# Mutating an antibody Fv against ribonuclease VapC

The target is the bacterial ribonuclease VapC: MAAPDGLLDTNILVYAFTTDPRCATAEKLLAKGCLVSVQGLNEFANVAHRKLGMSWSEIGDALTIIRTLCPRILPLDVETHAEAVAQAGRHGLSFYDALVIAAALRANCATLWSEDMQHGRIIDGRLRILNPFAVE

The starting Fv, numbered sequentially along each chain: VH: QVQLVQSGAEVKKPGASVKVSCKASGYTFTDDLIHWVRQAPGQGLEWMGYIDPESGVTKYNEKFKGKATMTSDTSASTAYMELSSLRSDDTAVYYCAREKQGLPALDYWGQGTTVTVSS VL: DIVMTQSPSTLSASVGDRVTITCKASQSIFKVLAWYQQKPGKAPKLLISDASTLRSGVPSRFSGSGSGTEFTLTISSLQPDDFATYFCQQVLEFPFTFGQGTKLEIK

Predicted complex (target, then binder):
């Protein structure tokens, strides 16, 4: 069983629980068993409640599905926070983008999946940011 | 104009080593990755690895770990690939190619360096 | 390793023909695929990135499509300059493997 070495940003998780055409691609990424972070799960819960109008029962079910498909869950800790500060300074990133990038780097991911970050960007020669929905 | 210019053809005996150079111009050398790709006579393309000139980080295809060593000299805007313990099946054309930030593809290629290993 | 399989291995066609080259990945690579053209004695040239994005300066008769595991490169009206070998490459995960190539020959 080969675990994918990619981290899913929150926007990917959100699309998997919508009727948006991007849902199918997001579901494929979840089914591959990519990594997720506790911060990403927290943001998902917030977005699902506030923007998608999901009940807390529905959100609980969705989070259970995410944790089942993506069992390796990255903690939020001081070391990741400190790395995010360094990354924001090095690359001129918003802090929350830098935090997601820092989590991916600390987990030795080769890929960060995100719609909101710059497709094809390479961080420190080892982390590739990819938009799975990239179209012309 | 982006250009990658490689060193000239090499003829080597088995057991020797060779170092191929790839000089970049027309862009900031440290902004983008340099990949190495090999093509044996009459064969397809085979990805060998890359180097990030900014950080010195390398990634190798496992097939070439221990065979290939990728380095760069940022002051000379030049990437290098050294092949050690050459054997006849290392005979190939070796290309360097750039991966630009924002473009997951090899957008500019060197002209290729033919390495011939003969007894 | 993700295996990229091209078909056909050789294709004979005439000027003006519509040709299609197929590339199949052994597992989903989403849209993270590039197409290259290589003429004898020359380095490869990038045609298409991200499965369908045509590189600036590449003639509009070239197009790419597909996602997941199956991809196609189409030349809508073959020109004499298009006789070459074509390669796909996945750029999703190490090692970044190429297809074995498709040689497009004049009939």
């Amino acid at each position: 069983m080969a675990a994918p070495d990619g981290l899913l940003d929150t926007n990917i998780l959100v699309y998997a629980f919508t009727t948006d055409p991007r849902c199918a691609t997001a579901e494929k990424l979840l089914a591959k068993g990519c990594l997720v972070s506790v911060q990403g799960l927290n943001e998902f819960a917030n977005v699902a409640h506030r923007k998608l109008g999901m009940s807390w029962s529905e959100i609980g079910d969705a989070l259970t599905i995410i944790r089942t498909l993506c069992p390796r869950i990255l903690p939020l800790d001081v070391e990741t926070h400190a790395e995010a500060v360094a990354q924001a300074g090095r690359h001129g990133l918003s802090f929350y983008d830098a935090l997601v990038i820092a989590a991916a780097l600390r987990a030795n991911c080769a890929t960060l999946w995100s719609e909101d970050m710059q497709h094809g960007r390479i961080i420190d020669g080892r982390l590739r940011i990819l938009n799975p929905f990239a179209v012309e | 104009q982006v250009q990658l210019v490689q060193s000239g053809a090499e003829v080597k005996k088995p057991g020797a080593s060779v170092k191929v150079s790839c000089k970049a111009s027309g862009y900031t050398f440290t902004d983008d990755l340099i990949h190495w790709v090999r093509q044996a006579p009459g064969q397809g393309l085979e990805w060998m690895g890359y180097i990030d000139p900014e950080s010195g980080v390398t990634k190798y295809n496992e097939k070439f770990k221990g065979k290939a060593t990728m380095t760069s000299d940022t002051s000379a805007s030049t990437a290098y690939m050294e092949l050690s313990s050459l054997r006849s099946d290392d005979t190939a054309v070796y290309y360097c190619a750039r991966e630009k930030q924002g473009l997951p593809a090899l957008d500019y290629w060197g002209q290729g360096t033919t390495v011939t290993v003969s007894s | 390793d993700i295996v990229m399989t091209q078909s056909p291995s050789t294709l004979s066609a005439s000027v003006g023909d519509r040709v299609t080259i197929t590339c199949k990945a052994s597992q989903s690579i989403f849209k993270v695929l590039a197409w290259y053209q290589q003429k004898p004695g020359k380095a490869p040239k990038l045609l298409i990135s991200d499965a369908s994005t045509l590189r600036s300066g590449v003639p509009s008769r070239f197009s790419g499509s597909g996602s997941g595991t199956e991809f196609t490169l189409t030349i809508s009206s073959l020109q004499p300059d298009d006789f070459a070998t074509y390669f796909c490459q996945q750029v999703l995960e190490f090692p970044f493997t190429f297809g074995q190539g498709t040689k497009l020959e004049i009939k």

Every structure and binding outcome described here is a computational prediction, and none is a measurement.

## Heavy Q101N + light K31S

Predicted affinity increases over the starting design with heavy Q101N + light K31S. In CDR-H3, the shorter Asn101 keeps the hydrogen bond to the backbone of target Ile122 but gives up the glutamine's packing against it. In CDR-L1, Lys31 only grazes target Ala134 and Val135, whereas Ser31 rests against Val135. Light Val32 loses contact with target Leu130.

Shorter side chains may fit these sites more easily, but neither mutation can be credited alone. Both carry forward in the incumbent, the best design so far.

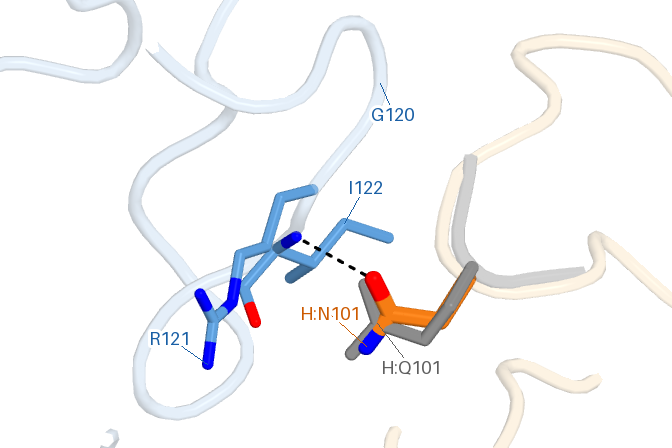
Heavy Q101N beside target Gly120, Arg121 and Ile122, with the old side chain gray, the new one orange and target residues blue. Dashes in these pictures mark polar contacts in a single prediction; the text follows the consensus of the predictions, so the two can differ.

## Heavy S55D

Heavy S55D, in CDR-H2, is predicted to be strongly deleterious. Ser55 lies at the fringe of target Asp124 and Gly125, and with aspartate there the complex cannot be modelled reliably. Repulsion from the carboxylate of Asp124 is a plausible cause. The incumbent keeps its serine.

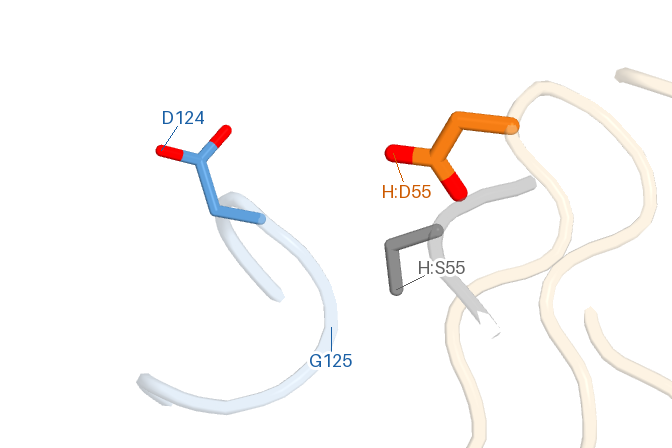
Heavy S55D with target Asp124 and Gly125.

## Light S31W

Light S31W is computed to be highly unfavorable and is dropped. The incumbent's Ser31 fits against target Val135, while the variant has no dependable binding geometry. Although valine is a hydrophobic partner, the space beside it may be too small for an indole ring.

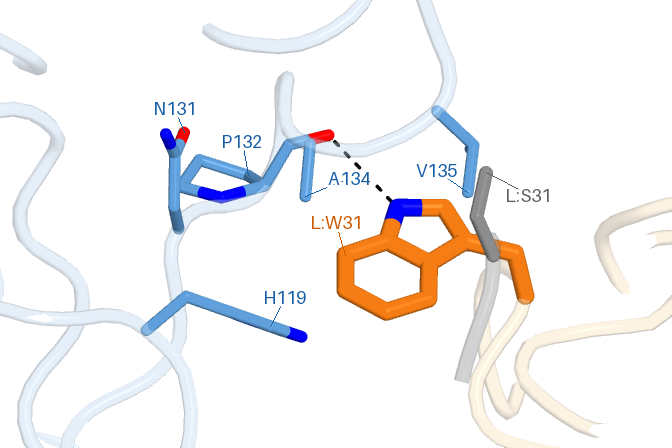
Light S31W among target His119, Asn131, Pro132, Ala134 and Val135.

## Heavy D52S

The CDR-H2 mutation heavy D52S is predicted to be beneficial. Asp52 lies against target Gly125 and hydrogen-bonds to its backbone, whereas Ser52 hardly reaches it. The gains appear elsewhere: heavy Ser55 bonds to the backbone of target Asp124, heavy Val57 meets target Arg126, and heavy Asn101 packs against target Ile122.

A small, neutral residue may let the loop settle more closely, and it removes a negative charge near Asp124. This variant becomes the incumbent.

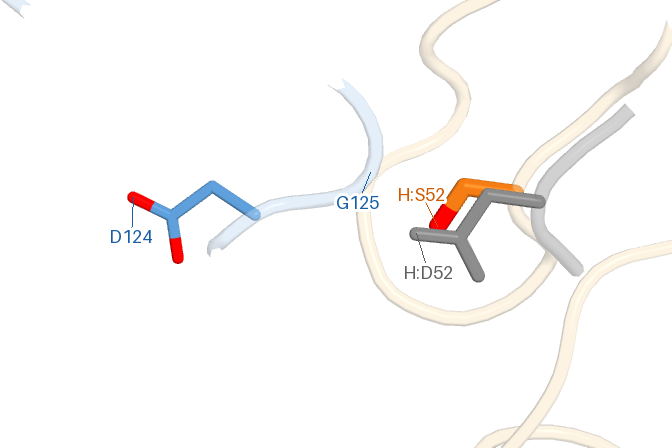
Heavy D52S next to target Asp124 and Gly125.

## Heavy S52Q

With heavy S52Q, predicted affinity decreases sharply. Gln52 restores the packing and backbone hydrogen bond at target Gly125, and light Phe94 picks up target Ala110. However, the contacts that heavy Ser55, Val57 and Asn101 gain with Ser52 all disappear.

Glutamine is uncharged, so size probably matters here: a direct bond from position 52 seems to come at its neighbors' expense. Ser52 stays.

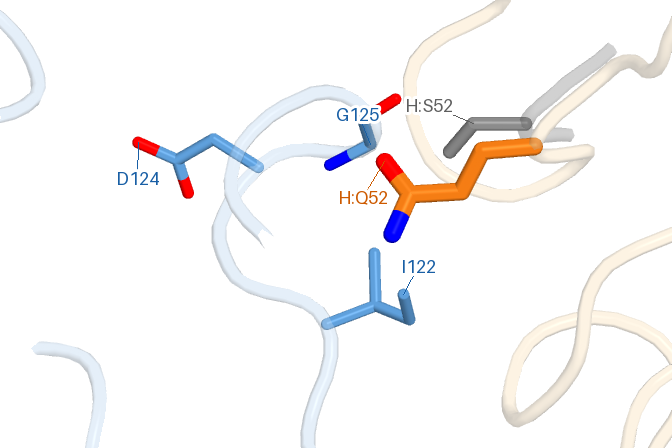
Heavy S52Q with target Ile122, Asp124 and Gly125.

## Heavy N101F + light S52Y

The pair heavy N101F + light S52Y is predicted to be very harmful. In the incumbent, heavy Asn101 bonds to the backbone of target Ile122, and light Ser52 in CDR-L2 skims target Val135. The variant cannot be placed on the target with confidence.

Phenylalanine has no side-chain group to make that hydrogen bond, and either ring could crowd the interface, so the blame cannot be assigned. Neither mutation is kept.

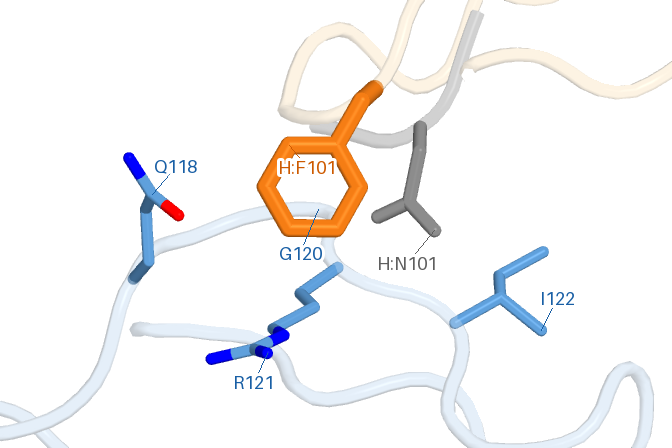
Heavy N101F near target Gln118, Gly120, Arg121 and Ile122.

## Light S28E

Light S28E is computed to be favorable. Ser28 in CDR-L1 has no consistent partner, but Glu28 forms a salt bridge with Lys28 on a target helix. Nearby, light Phe30 loses its contact with target Lys32.

Glutamate supplies both reach and a complementary charge, which apparently outweigh the lost packing. It joins heavy Ser52, heavy Asn101 and light Ser31 in the incumbent.

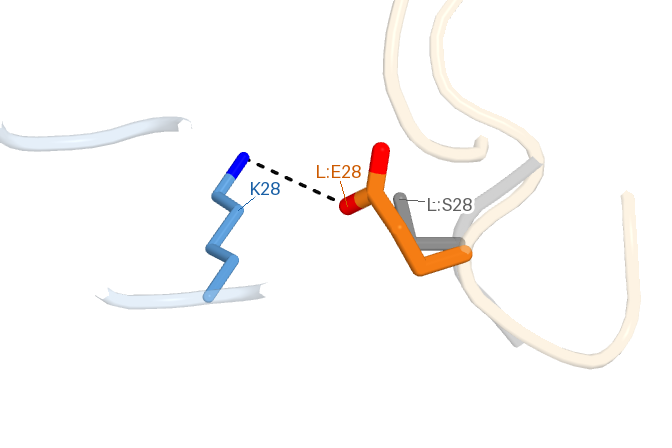
Light S28E and target Lys28.

## Heavy N101L

Predicted affinity decreases greatly with heavy N101L. Asn101 offers target Ile122 both packing and a bond to its backbone, while the leucine variant yields no trustworthy model of the complex. Leucine is fairly close in size but nonpolar, which suggests that the amide's hydrogen bond matters more than a hydrophobic match to isoleucine. Asn101 is retained.

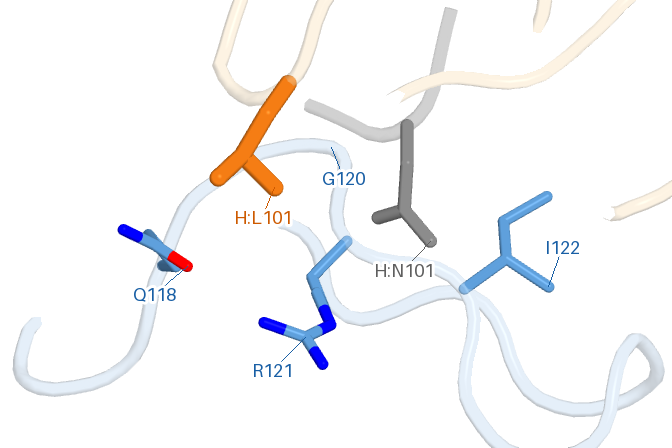
Heavy N101L alongside target Gln118, Gly120, Arg121 and Ile122.

## Heavy L33W

In CDR-H1, heavy L33W is predicted to be severely deleterious. Leu33 rests on target Ile122. Trp33 keeps that contact, spreads over target Gly125, Arg126 and Arg128, and bonds to the Gly125 backbone. Heavy Ser52 also closes on Gly125, but heavy Tyr50 loses its hydrogen bond there, heavy Val57 loses its packing there, and heavy Glu99 leaves Ile122. Heavy Glu54 ends up against the like-charged target Asp124.

The large ring seems to win its contacts by displacing others and bringing acidic groups together. The incumbent stands.

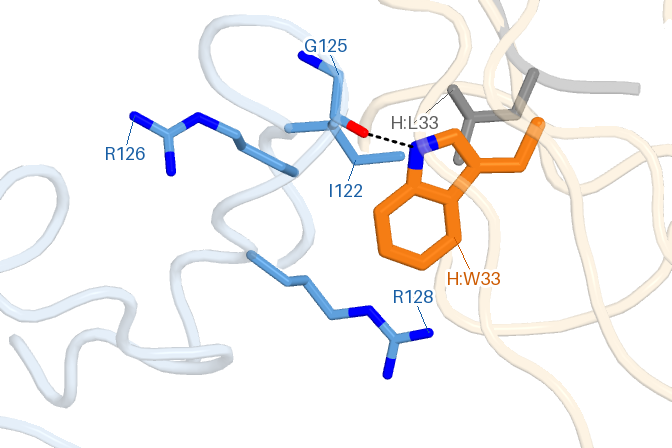
Heavy L33W with target Ile122, Gly125, Arg126 and Arg128.

## Heavy S55T

Heavy S55T is predicted to be neutral. Threonine preserves serine's hydrogen bond to the backbone of target Asp124 and adds packing against that residue. There appears to be room for the extra methyl group but little reward for it, so Ser55 remains.

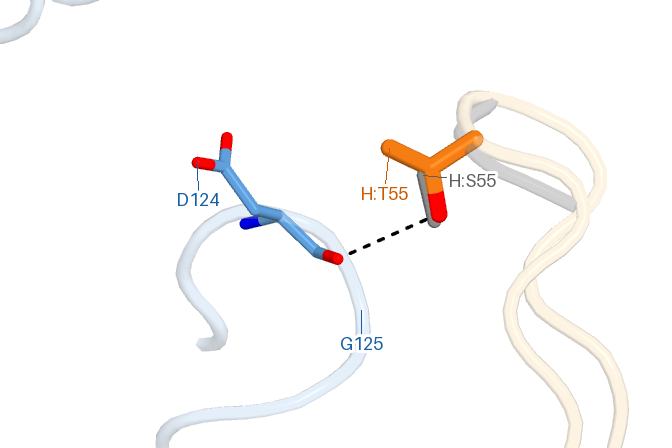
Heavy S55T beside target Asp124 and Gly125.

## Heavy V57T

Predicted affinity is essentially unchanged by heavy V57T in CDR-H2. Val57 lies against target Gly125 and Arg126. The similarly shaped Thr57 keeps Gly125 and trades Arg126 for a hydrogen bond to the backbone of target Asp124, while light Phe30 regains target Lys32. The gains and the loss may roughly cancel, and the mutation is not adopted.

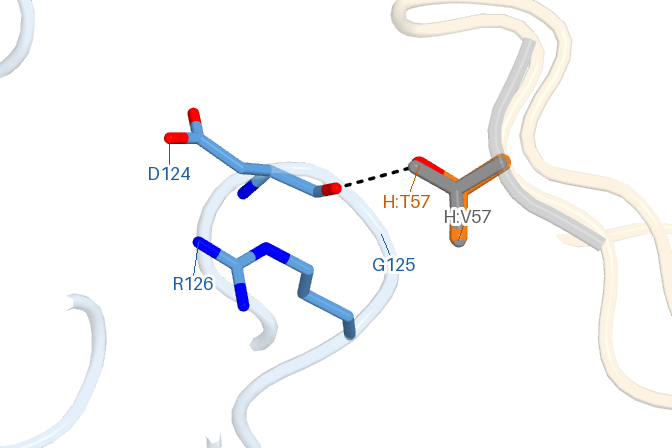
Heavy V57T with target Asp124, Gly125 and Arg126.

## Heavy V57E + light F30V

Together, heavy V57E + light F30V are computed to be strongly unfavorable. Heavy Glu57 covers target Gly125 and Arg126 as valine does. Light Phe30 spans target Thr25, Leu29 and Trp113, but Val30 reaches only Trp113 and Pro132. Light Glu28 loses its salt bridge to target Lys28, instead lying against target Lys32 and bonding to it through the glutamate's backbone.

Weaker anchoring on the target helix is a likely explanation, though a cost from the new charge at heavy 57 cannot be excluded. Both mutations are discarded.

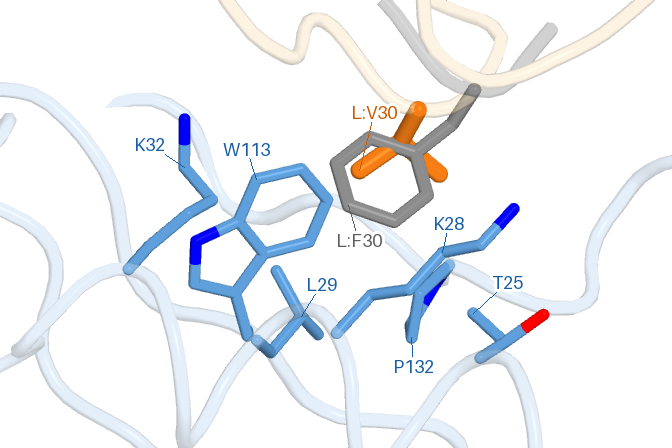
Light F30V among target Thr25, Lys28, Leu29, Lys32, Trp113 and Pro132.

## Heavy S55N

Heavy S55N is predicted to be harmless, without a clear gain. Like serine, Asn55 bonds to the backbone of target Asp124. Heavy Val57 comes away from target Gly125 and Arg126, and light Phe30 recovers target Lys32. Position 55 seems to accept several small, neutral hydrogen-bonding residues. The incumbent is unchanged.

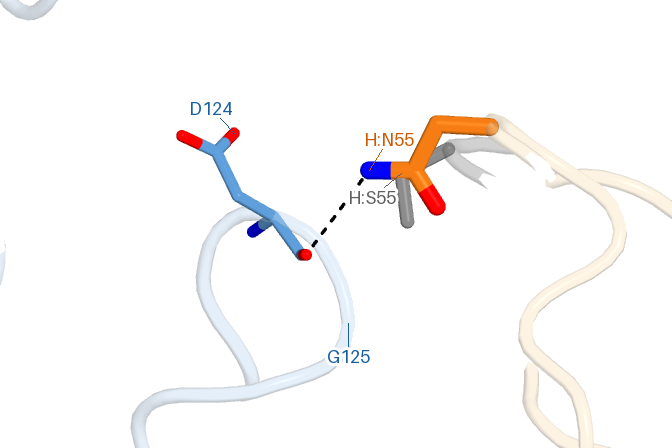
Heavy S55N next to target Asp124 and Gly125.

## Light E28N

Light E28N decreases predicted affinity. The salt bridge to target Lys28 gives way to a glancing contact from the shorter, uncharged asparagine. Together with the earlier serine, this suggests that polarity alone is not enough and that charge, reach or both are needed. Glu28 stays.

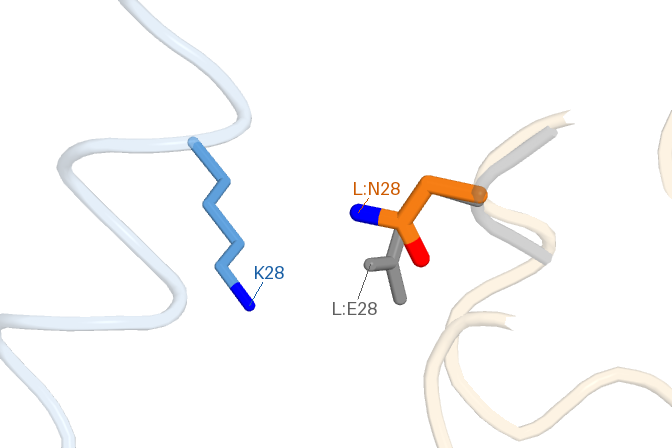
Light E28N with target Lys28.

## Heavy H35W + light D50S

The combination heavy H35W + light D50S is predicted to be harmful. Heavy position 35 in CDR-H1 only brushes target Arg128 with either side chain. In CDR-L2, Ser50 still hydrogen-bonds to target His119 but lacks the aspartate's packing. Heavy Val57 loses target Gly125 and light Phe96 loses Arg128, while heavy Pro104 gains target Gly120 and light Phe30 gains target Lys32.

The cost could come from a looser fit at His119 or from tryptophan disturbing its neighbors. The variant does not separate these, and neither mutation carries forward.

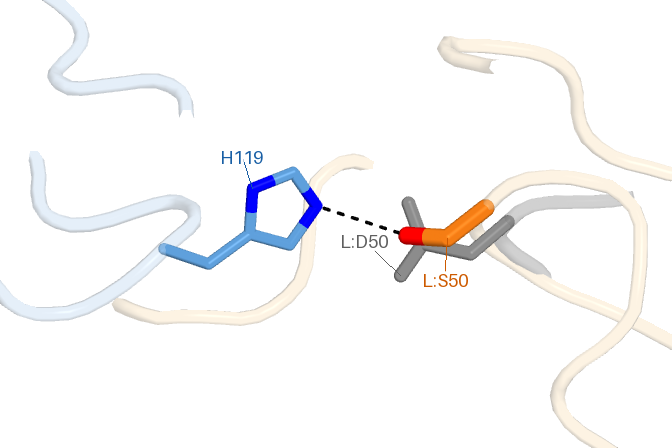
Light D50S and target His119.

## Light F96W

Light F96W, in CDR-L3, leaves predicted affinity about where it is. Phe96 lies against target Arg128, whereas Trp96 makes only marginal contact. Light Phe94 takes over the packing on Arg128, and heavy Pro104 adds target Gly120. One aromatic ring may be compensating for another. The incumbent keeps Phe96.

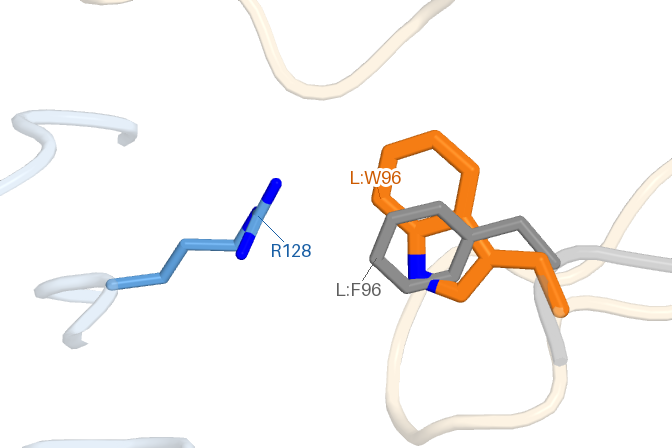
Light F96W beside target Arg128.

## Heavy D52S + heavy Q101N + light S28E + light K31S

The best design overall carries heavy D52S + Q101N and light S28E + K31S. Its predicted affinity is far higher than that of the starting Fv, and its interface is modelled with confidence.

Its sequence: VH: QVQLVQSGAEVKKPGASVKVSCKASGYTFTDDLIHWVRQAPGQGLEWMGYISPESGVTKYNEKFKGKATMTSDTSASTAYMELSSLRSDDTAVYYCAREKNGLPALDYWGQGTTVTVSS VL: DIVMTQSPSTLSASVGDRVTITCKASQEIFSVLAWYQQKPGKAPKLLISDASTLRSGVPSRFSGSGSGTEFTLTISSLQPDDFATYFCQQVLEFPFTFGQGTKLEIK

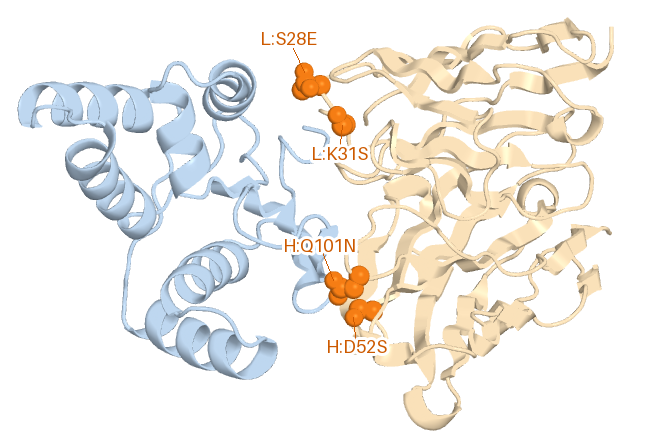
The whole final complex, with the target pale blue, the binder pale orange and side chains that differ from the start as orange spheres.

## What the predictions favor against VapC

The predictions favor a heavy chain that hydrogen-bonds to the target backbone between Gly120 and Gly125. Heavy Gly102 pairs with target Gly120, Asn101 with Ile122, Ser55 with Asp124 and Tyr50 with Gly125. Around these bonds, heavy Leu33 and Glu99 cover target Ile122, heavy Val57 covers target Gly125 and Arg126, and heavy Pro104 meets target His119. Glu99 also forms a salt bridge with target Arg128.

Compact polar side chains fare well here. The models prefer an amide at heavy 101 and serine at heavy 52, which seems to leave room for its neighbors. They accept serine, threonine or asparagine at heavy 55, and valine or threonine at heavy 57.

On the light chain, they favor glutamate at 28, opposite target Lys28, and a small residue at 31, beside target Val135. The aromatic light Phe30 links target Thr25 and Leu29 to Trp113, and light Asp50 engages His119, though each is replaced only alongside another mutation. Light Leu92 also rests on Trp113, and light 96, near Arg128, tolerates either phenylalanine or tryptophan.

The predictions argue against tryptophan at heavy 33 or light 31, glutamine at heavy 52, a hydrophobic residue at heavy 101, and negative charge close to target Asp124. Extra contacts at a mutated position can accompany a large predicted loss, so each side chain is best judged together with what its neighbors gain or give up.